Single mutations in a nanobody against a DUF2187 domain-containing protein

The target is a DUF2187 domain-containing protein from Lactobacillaceae, possibly one domain of a longer chain. The binder is a nanobody (VHH), and residues are numbered sequentially along each chain as shown.

Target sequence: MAKTDEEQAAKYHVGDVLLAPAYGNLEKPFTGKVEKVYDNALLVEIIENDPADQPAVNEMNHRGVVRMADVEVIQEAPAEKE

Starting nanobody, the first parent: QVQLVESGGGLVQAGGSLRLSCTASGRTDGIALIAWFRQAPGKERDRVSAITISGGITWYHDSVKGRFTISRDNAKNTVYLQMNSLKPEDTAVYYCAAKEWNPSTKTLSYRYWGQGTQVTVSS

Computed backbone of the complex, before any changes:
């Protein structure tokens, strides 16, 4: 049974840094920083990419939309205290 | 194919230190990230720490922050986990795993796993 969209969205926060697979004109995975959390997807700023992908990243204005199922958090945003 | 070999586990007293190594061999150019997982008896396997191959971005589970340090030596295709201030609750089998980029399917997955190395912390 797949997890609910609410449970998936609760795992991710704005500011999280994640490893994401290539898509579109990208050839290699990239590192993204979460700007928005949707039901099953994340809008990310591309903050590290393979040099071969730089022209494609520039065309994308350093922004991508990635599926939650495909990414891994590699640095969590600082937790907000009470 | 990629082979991962862990070493450095053992028995240590609480407060002690161990350094785990995970050496990758074979066709490693598709590896995007190396992570350490651990599994204690009766528990699920949990991600402990990870490091990206590009950029060297590190992640730590809250239970190990400030005590464990992950690092890499790209020339040796080796990732280290320095474990300090060990506690009995750190006792587990530790596994390294490699997240591979598959350009044909355009997916990332933990395809390769080491055999595991036992870490036992006595009180």
């Amino acid at each position: 049974m797949a997890k609910t969209d609410e449970e998936q969205a609760a795992k991710y926060h704005v500011g999280d840094v994640l490893l994401a697979p290539a898509y579109g004109n990208l050839e290699k995975p990239f590192t993204g920083k979460v700007e928005k959390v949707y039901d099953n997807a994340l809008l990310v700023e591309i903050i590290e990419n393979d040099p071969a992908d730089q022209p494609a990243v520039n065309e994308m204005n350093h922004r991508g939309v990635v599926r939650m199922a495909d990414v891994e958090v590699i640095q969590e945003a600082p937790a907000e205290k009470e | 194919q990629v082979q991962l070999v862990e070493s450095g586990g053992g028995l240590v007293q609480a407060g002690g230190s161990l350094r785990l190594s995970c050496t990758a061999s074979g066709r490693t150019d598709g590896i995007a990230l190396i992570a350490w997982f651990r599994q204690a008896p009766g528990k699920e396997r949990d991600r402990v720490s990870a490091i990206t191959i590009s950029g060297g971005i590190t992640w730590y589970h809250d239970s190990v922050k400030g005590r464990f340090t992950i690092s890499r030596d790209n020339a040796k295709n080796t990732v280290y986990l320095q474990m300090n201030s060990l506690k009995p609750e750190d006792t587990a089998v530790y596994y390294c795993a490699a997240k591979e980029w598959n350009p044909s399917t355009k997916t990332l997955s933990y395809r390769y796993w080491g055999q595991g190395t036992q870490v036992t912390v006595s009180s």

Every structure and every binding outcome below is computed from models, not measured, so read each effect as a prediction.

The first variant carries S104D, in CDR3 of the nanobody. Predicted affinity is about level with the parent, which stays in place. Neither S104 nor D104 makes a steady contact with the target, so swapping a small polar side chain for a negatively charged one probably matters little because nothing on the target is close enough to respond.

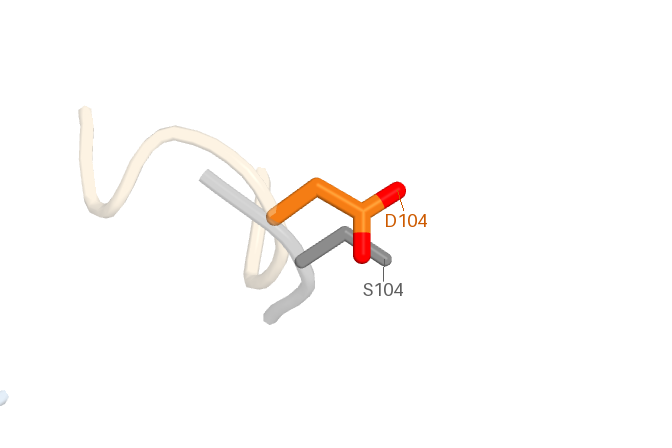
Close-up of S104D, with the old side chain in gray and the new one in orange; no target residue is close enough to be drawn in blue. Here and below, any dashes link polar atoms that lie close in one sampled model; the text counts only contacts that most of the models share.

Next comes L33S, in CDR1. Predicted affinity is lower, and the parent is kept. L33 rests against the target's L19, one greasy side chain on another. S33 is smaller and polar, and the model can't place it with confidence. The likely reason is that a serine has little to offer a hydrophobic neighbor like L19.

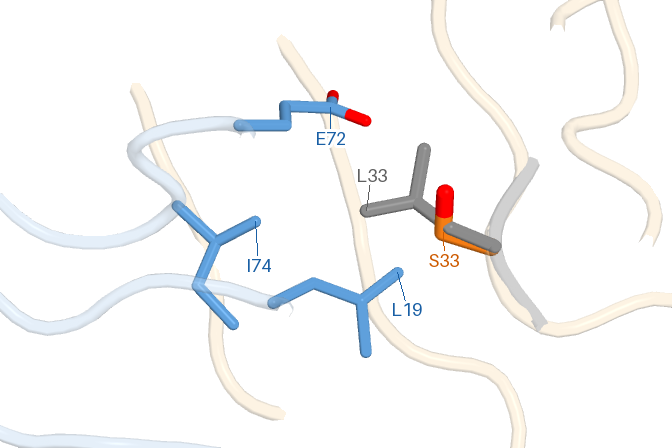
Close-up of L33S, with the target's L19, E72 and I74.

The same position then takes L33I. Computed binding stays about where it was, and the parent doesn't change. I33 still makes contact with the target's L19, as L33 does. Elsewhere, the binder's W59 gains contact with V73, W101 gains contact with K28, and the side chain of K106 picks up an H-bond to the backbone of L26, while L108 loses its contact with A20. Isoleucine and leucine are equally hydrophobic and equal in size, which probably explains why little changes overall.

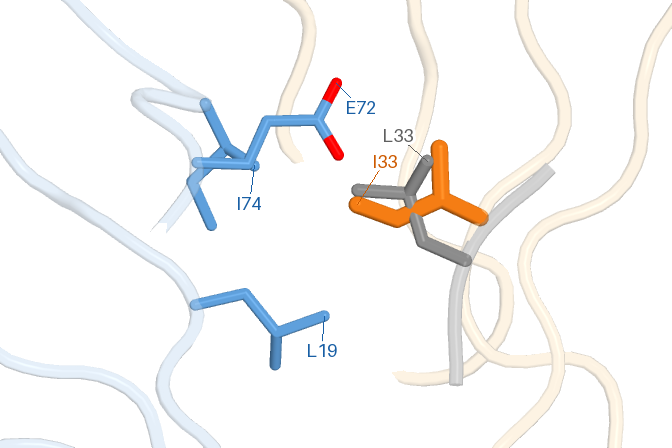
Close-up of L33I, with the target's L19, E72 and I74.

Next door in CDR1 is A32Y. Predicted affinity is much higher, and this variant becomes the new parent. A32 is a small side chain touching only L19 of the target. Y32 keeps L19 and reaches P29 as well. The neighboring L33 loses its firm contact with L19 in the process, yet the balance is strongly favorable. A plausible reason is that the large aromatic ring covers more of the target's hydrophobic surface than a methyl group can.

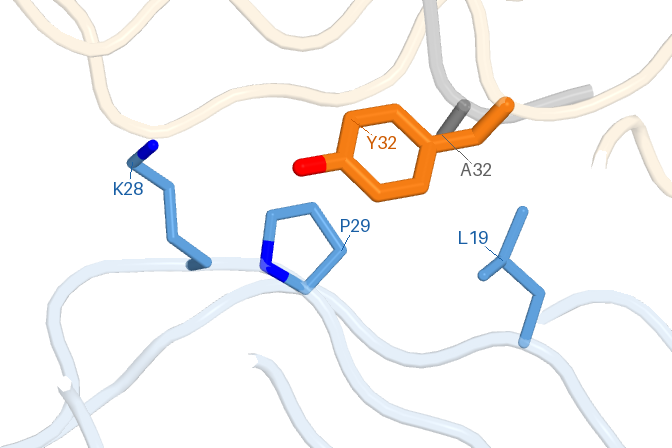
Close-up of A32Y, with the target's L19, K28 and P29.

In CDR3, the new parent is given L108Y. Computed binding goes down by a large margin, so the Y32 parent stays. L108 sits among the target's L19, A20, P21 and P29, a thoroughly hydrophobic set of neighbors. The model finds no position for Y108 that can be trusted. Tyrosine is bulkier than leucine and carries a polar hydroxyl, and one or both of those features may suit this spot badly.

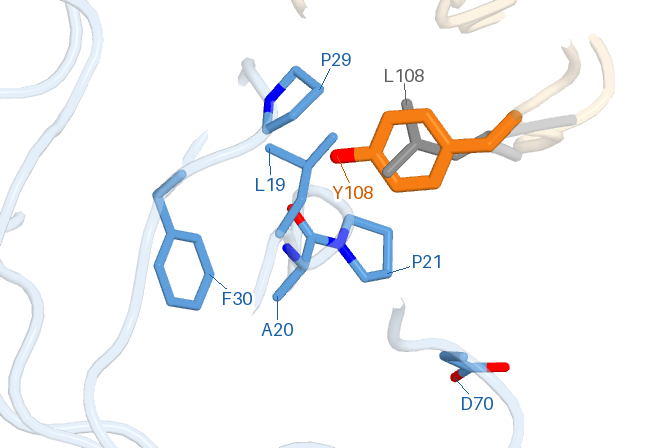
Close-up of L108Y, with the target's L19, A20, P21, P29, F30 and D70.

L108G goes to the other extreme of size at the same CDR3 position. Again predicted affinity is far lower, and the parent is unchanged. Glycine has no side chain to set against L19, A20, P21 and P29 of the target, and its modelled placement is uncertain too. The loss probably reflects the hydrophobic contact that disappears with the leucine.

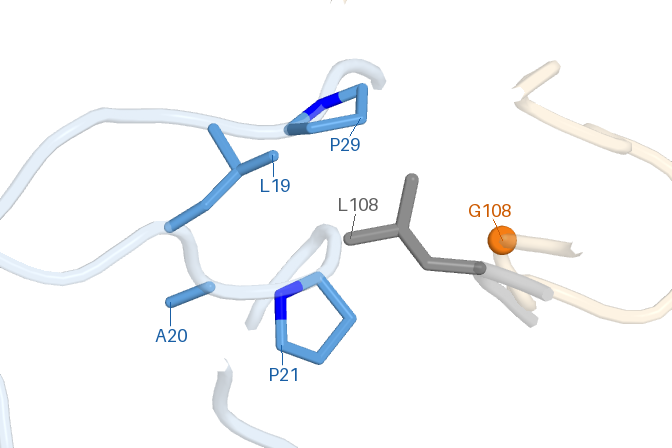
Close-up of L108G, with the target's L19, A20, P21 and P29.

The next variant is W101V, also in CDR3. Predicted affinity drops a long way, and the parent holds. W101 lies against the target's P21, A22 and P29, and its side chain makes an H-bond to the backbone of E27. V101 is hydrophobic but much smaller, has no ring and can't form that H-bond; the model gives it no dependable position. Lost size and lost aromatic surface are the likeliest causes.

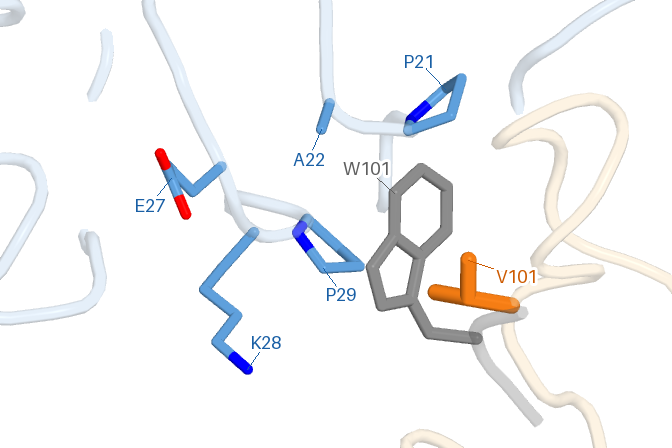
Close-up of W101V, with the target's P21, A22, E27, K28 and P29.

W101F keeps an aromatic ring at that position. Here computed binding is roughly unchanged, and the parent stays. F101 contacts A22, E27, K28 and P29 of the target but gives up the H-bond to the backbone of E27, which phenylalanine can't make. Nearby, the binder's K106 gains contact with A22 and a side-chain H-bond to the backbone of L26. Set beside W101V, this suggests that a large aromatic side chain matters more here than the tryptophan's H-bond does.

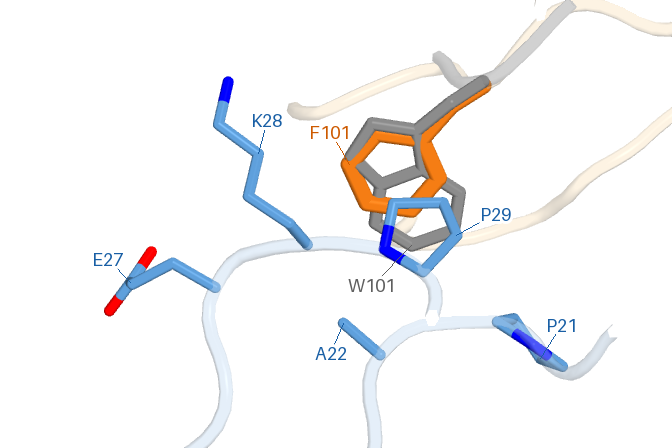
Close-up of W101F, with the target's P21, A22, E27, K28 and P29.

Over in CDR2, the mutation is W59Y. Predicted affinity is much the same as the parent's, so nothing is carried forward. W59 touches the target's V73, I74 and E76 and has an H-bond to E76. Y59 holds on to I74 and E76 but loses the contact with V73 and the H-bond. One aromatic residue replaces another, and keeping the ring against I74 may be enough to hold the prediction steady.

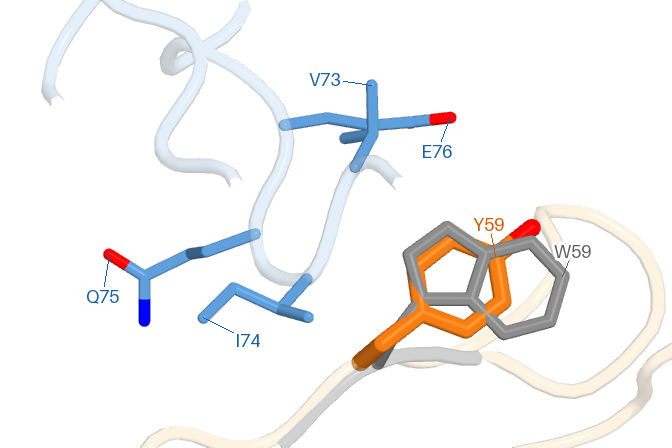
Close-up of W59Y, with the target's V73, I74, Q75 and E76.

Back in CDR1, position 33 receives L33F. Computed binding falls heavily, and the parent remains. Alongside Y32, L33 has only light contact with the target's L19, E72 and I74. F33 is hydrophobic too, but the model doesn't settle on a reliable position for it. Since phenylalanine is larger than leucine, the simplest inference is that there isn't room for the extra bulk.

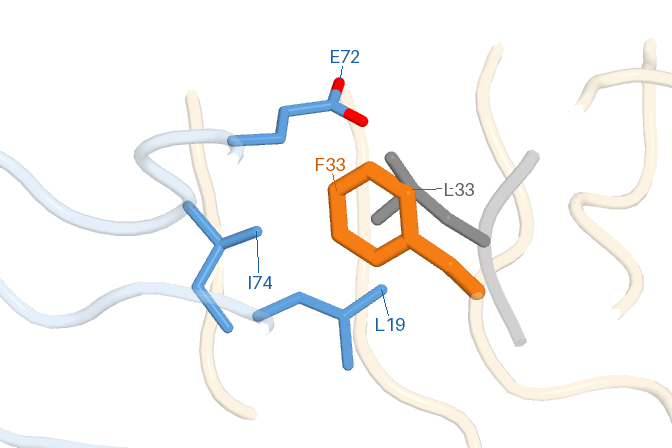
Close-up of L33F, with the target's L19, E72 and I74.

L33I now returns, this time in the parent that carries Y32. Predicted affinity is higher, and the variant becomes the parent, with Y32 and I33 together. The light touch of L33 turns into a firm contact between I33 and the target's L19. The same mutation is neutral when residue 32 is alanine, so its value seems to depend on its neighbor. Isoleucine's different shape, at the same size, may fit better beside the tyrosine.

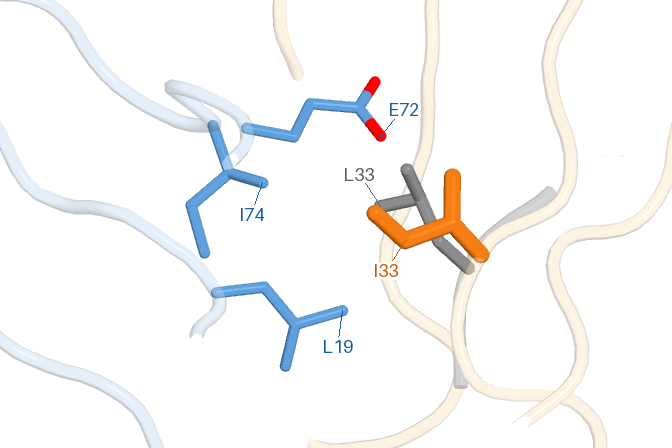
Close-up of L33I in the parent with Y32, with the target's L19, E72 and I74.

L108M is another hydrophobic swap in CDR3. Predicted affinity is far lower, and the parent stands. The contacts give no explanation: M108 touches the target's L19, A20, P21 and P29, exactly as L108 does. Methionine is a longer, more flexible side chain, and that may cost something here, but this is a guess rather than something the contacts reveal.

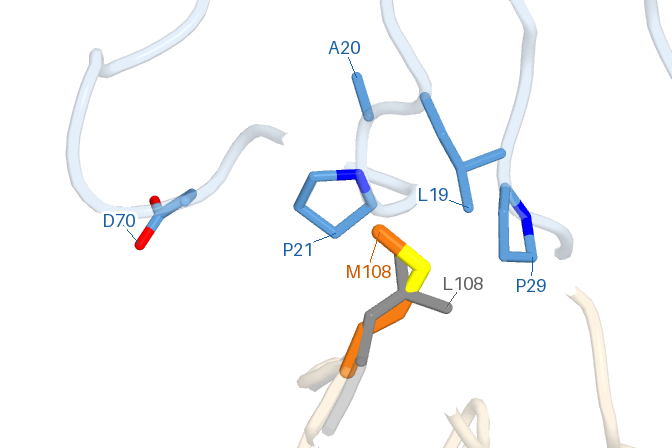
Close-up of L108M, with the target's L19, A20, P21, P29 and D70.

Also in CDR3, K106R exchanges one positive charge for another. Computed binding is about equal to the parent's, and the parent stays. K106 only grazes the target's P21, A22, G24 and L26. R106 has firmer contact with A22, and its side chain forms H-bonds to the backbone of G24 and L26. These additions bring no visible gain, perhaps because the charge is unchanged and H-bonds on a surface loop replace ones already made to water.

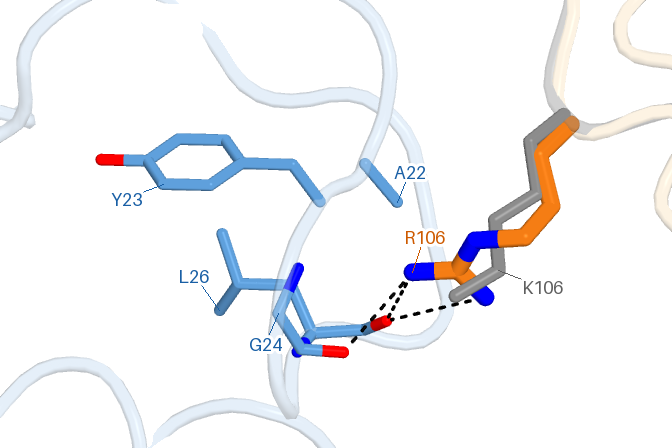
Close-up of K106R, with the target's A22, Y23, G24 and L26.

In CDR2, the next variant has I57F. Predicted affinity is higher, and F57 joins Y32 and I33 in the new parent. I57 contacts the target's I74 and Q75. F57 keeps both and adds V17, T31, I47 and E48. The binder's I33 also gains contact with I74, and T58 forms a backbone-to-backbone H-bond with I74, while S54 loses an H-bond to E48. The larger aromatic side chain probably helps by covering more of this partly hydrophobic patch.

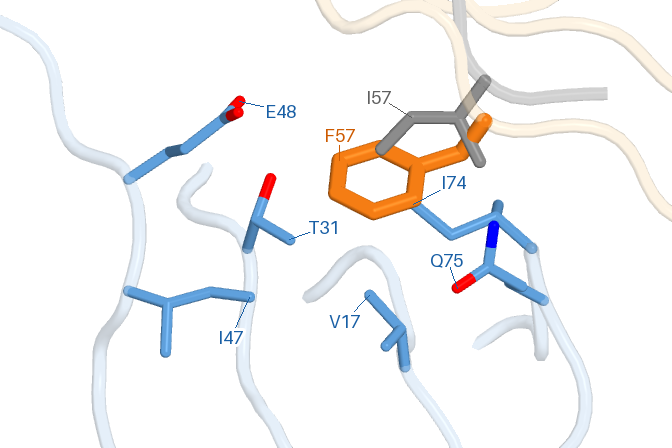
Close-up of I57F, with the target's V17, T31, I47, E48, I74 and Q75.

Y110F removes just a hydroxyl group, in CDR3. Predicted affinity is lower, and the parent is retained. Y110 makes an H-bond to the target's E72 and lies against it. F110 can't make that H-bond and is left with only a slight contact with E72. The ring is still there, so the missing hydroxyl is the natural suspect: E72 is charged and gains little from a purely hydrophobic partner.

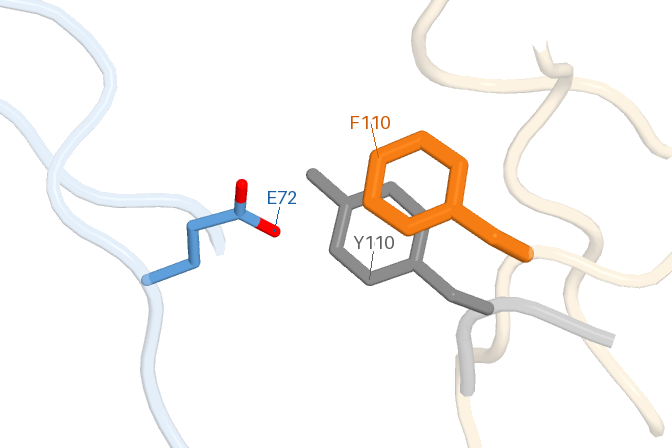
Close-up of Y110F, with the target's E72.

W101F comes up again, now with Y32, I33 and F57 in the parent. Computed binding is once more about the same, and the parent doesn't move. W101 contacts the target's P21, A22, K28 and P29, with its side-chain H-bond to the backbone of E27. F101 loses that H-bond but touches A22, E27, K28 and P29, and the binder's K106 again gains contact with A22 and an H-bond to the backbone of L26. An aromatic ring still appears to be enough.

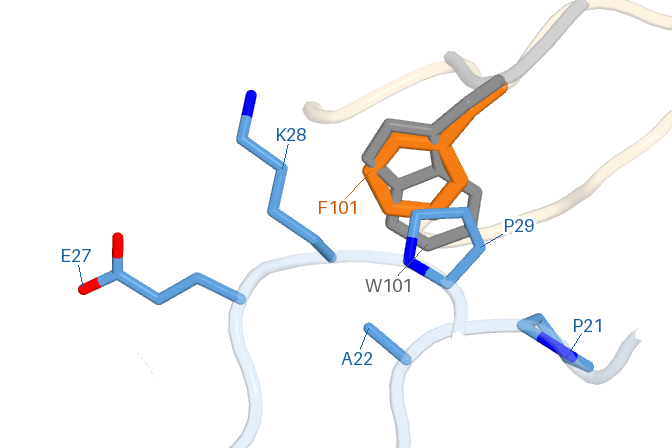
Close-up of W101F in the parent with Y32, I33 and F57, with the target's P21, A22, E27, K28 and P29.

Another CDR3 residue facing E72 is changed by K99I. Predicted affinity goes down, and the parent is kept. K99 forms a salt bridge with the target's E72. I99 still touches E72, but an uncharged side chain can't pair with a negative charge. Losing that attraction is the likely reason for the drop.

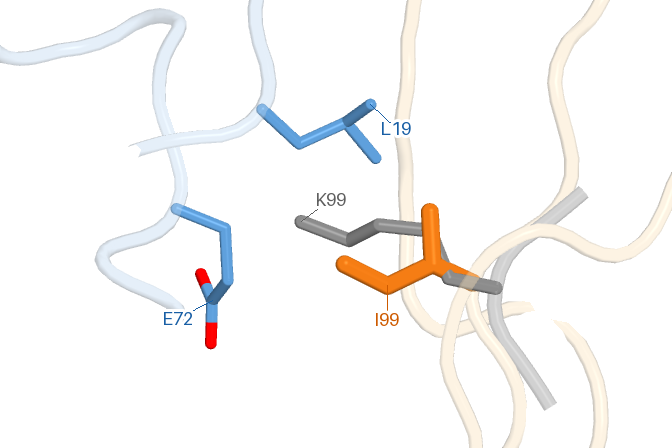
Close-up of K99I, with the target's L19 and E72.

L108P puts a proline in the CDR3 site. Computed binding is far lower, and the parent remains. Where L108 sits against the target's L19, A20, P21 and P29, P108 has no position the model is sure of. Proline is hydrophobic, but it is smaller than leucine and restricts the backbone, so it may disturb the loop as well as fill the site less well.

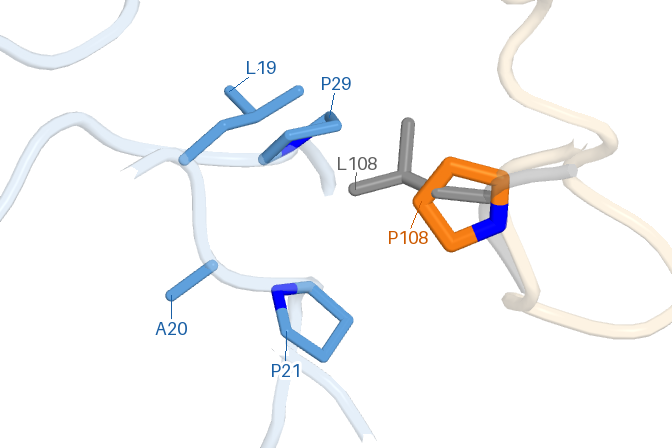
Close-up of L108P, with the target's L19, A20, P21 and P29.

F57V takes CDR2 position 57 back to a small aliphatic residue. Predicted affinity falls sharply, and the parent with F57 stays. V57 keeps the target's I74 and Q75 but loses V17, T31, I47 and E48, and the backbone H-bond between the binder's T58 and I74 goes too. Together with I57F, this points to the size of the phenylalanine as the useful feature.

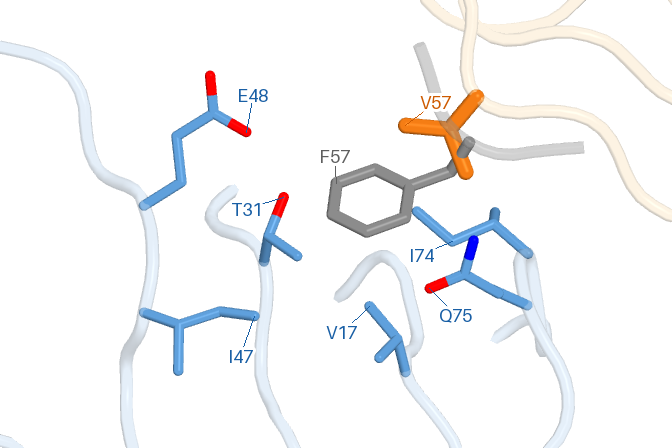
Close-up of F57V, with the target's V17, T31, I47, E48, I74 and Q75.

The best design overall is therefore the parent with A32Y, L33I and I57F. Its predicted affinity is far higher than the starting nanobody's, and its interface is modelled with confidence.

Final nanobody: QVQLVESGGGLVQAGGSLRLSCTASGRTDGIYIIAWFRQAPGKERDRVSAITISGGFTWYHDSVKGRFTISRDNAKNTVYLQMNSLKPEDTAVYYCAAKEWNPSTKTLSYRYWGQGTQVTVSS

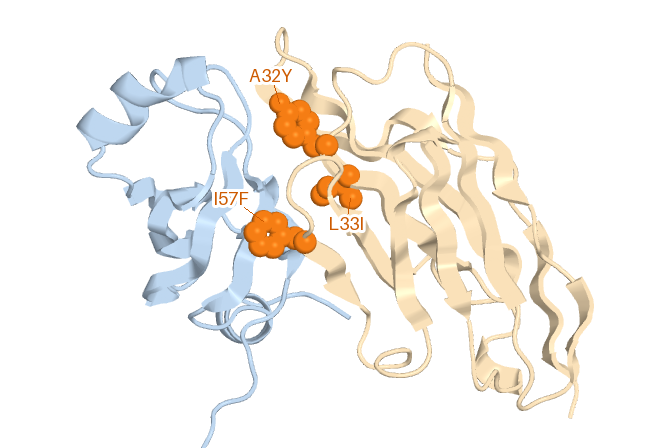
The whole final complex, with the target in pale blue, the binder in pale orange, and the side chains that differ from the start as orange spheres.

So what does this target want from a binder? The predictions favor large aromatic side chains around a hydrophobic surface, with positive charge and an H-bonding group directed at E72.

Position 32 favors tyrosine over alanine, against the target's L19 and P29. Position 33 wants a mid-sized aliphatic residue: serine and phenylalanine are both predicted to be worse than leucine, and isoleucine helps only once Y32 is present. Position 57 favors phenylalanine, which spans V17 to I74 and Q75, over isoleucine or valine. Position 59 accepts tryptophan or tyrosine, and position 101 accepts tryptophan or phenylalanine but not valine.

Position 108 is the strictest. Leucine among L19, A20, P21 and P29 is predicted to be far better than tyrosine, glycine, methionine or proline, and the methionine result shows that matching contacts doesn't guarantee matching predicted affinity.

At E72, keep the positive charge of K99 and the hydroxyl of Y110. R47 also forms a salt bridge with E72 in the final model, and K65 forms one with E76; neither is varied here, so their importance is inferred from contacts alone. D62 puts a negative charge close to E76, which looks unfavorable, though no replacement is tested.

Positions 104 and 106 look tolerant, judging from one mutation at each. What to avoid, on these predictions, is shrinking the aromatic residues at 57 and 101, replacing L108, or taking away the groups that answer the charge on E72.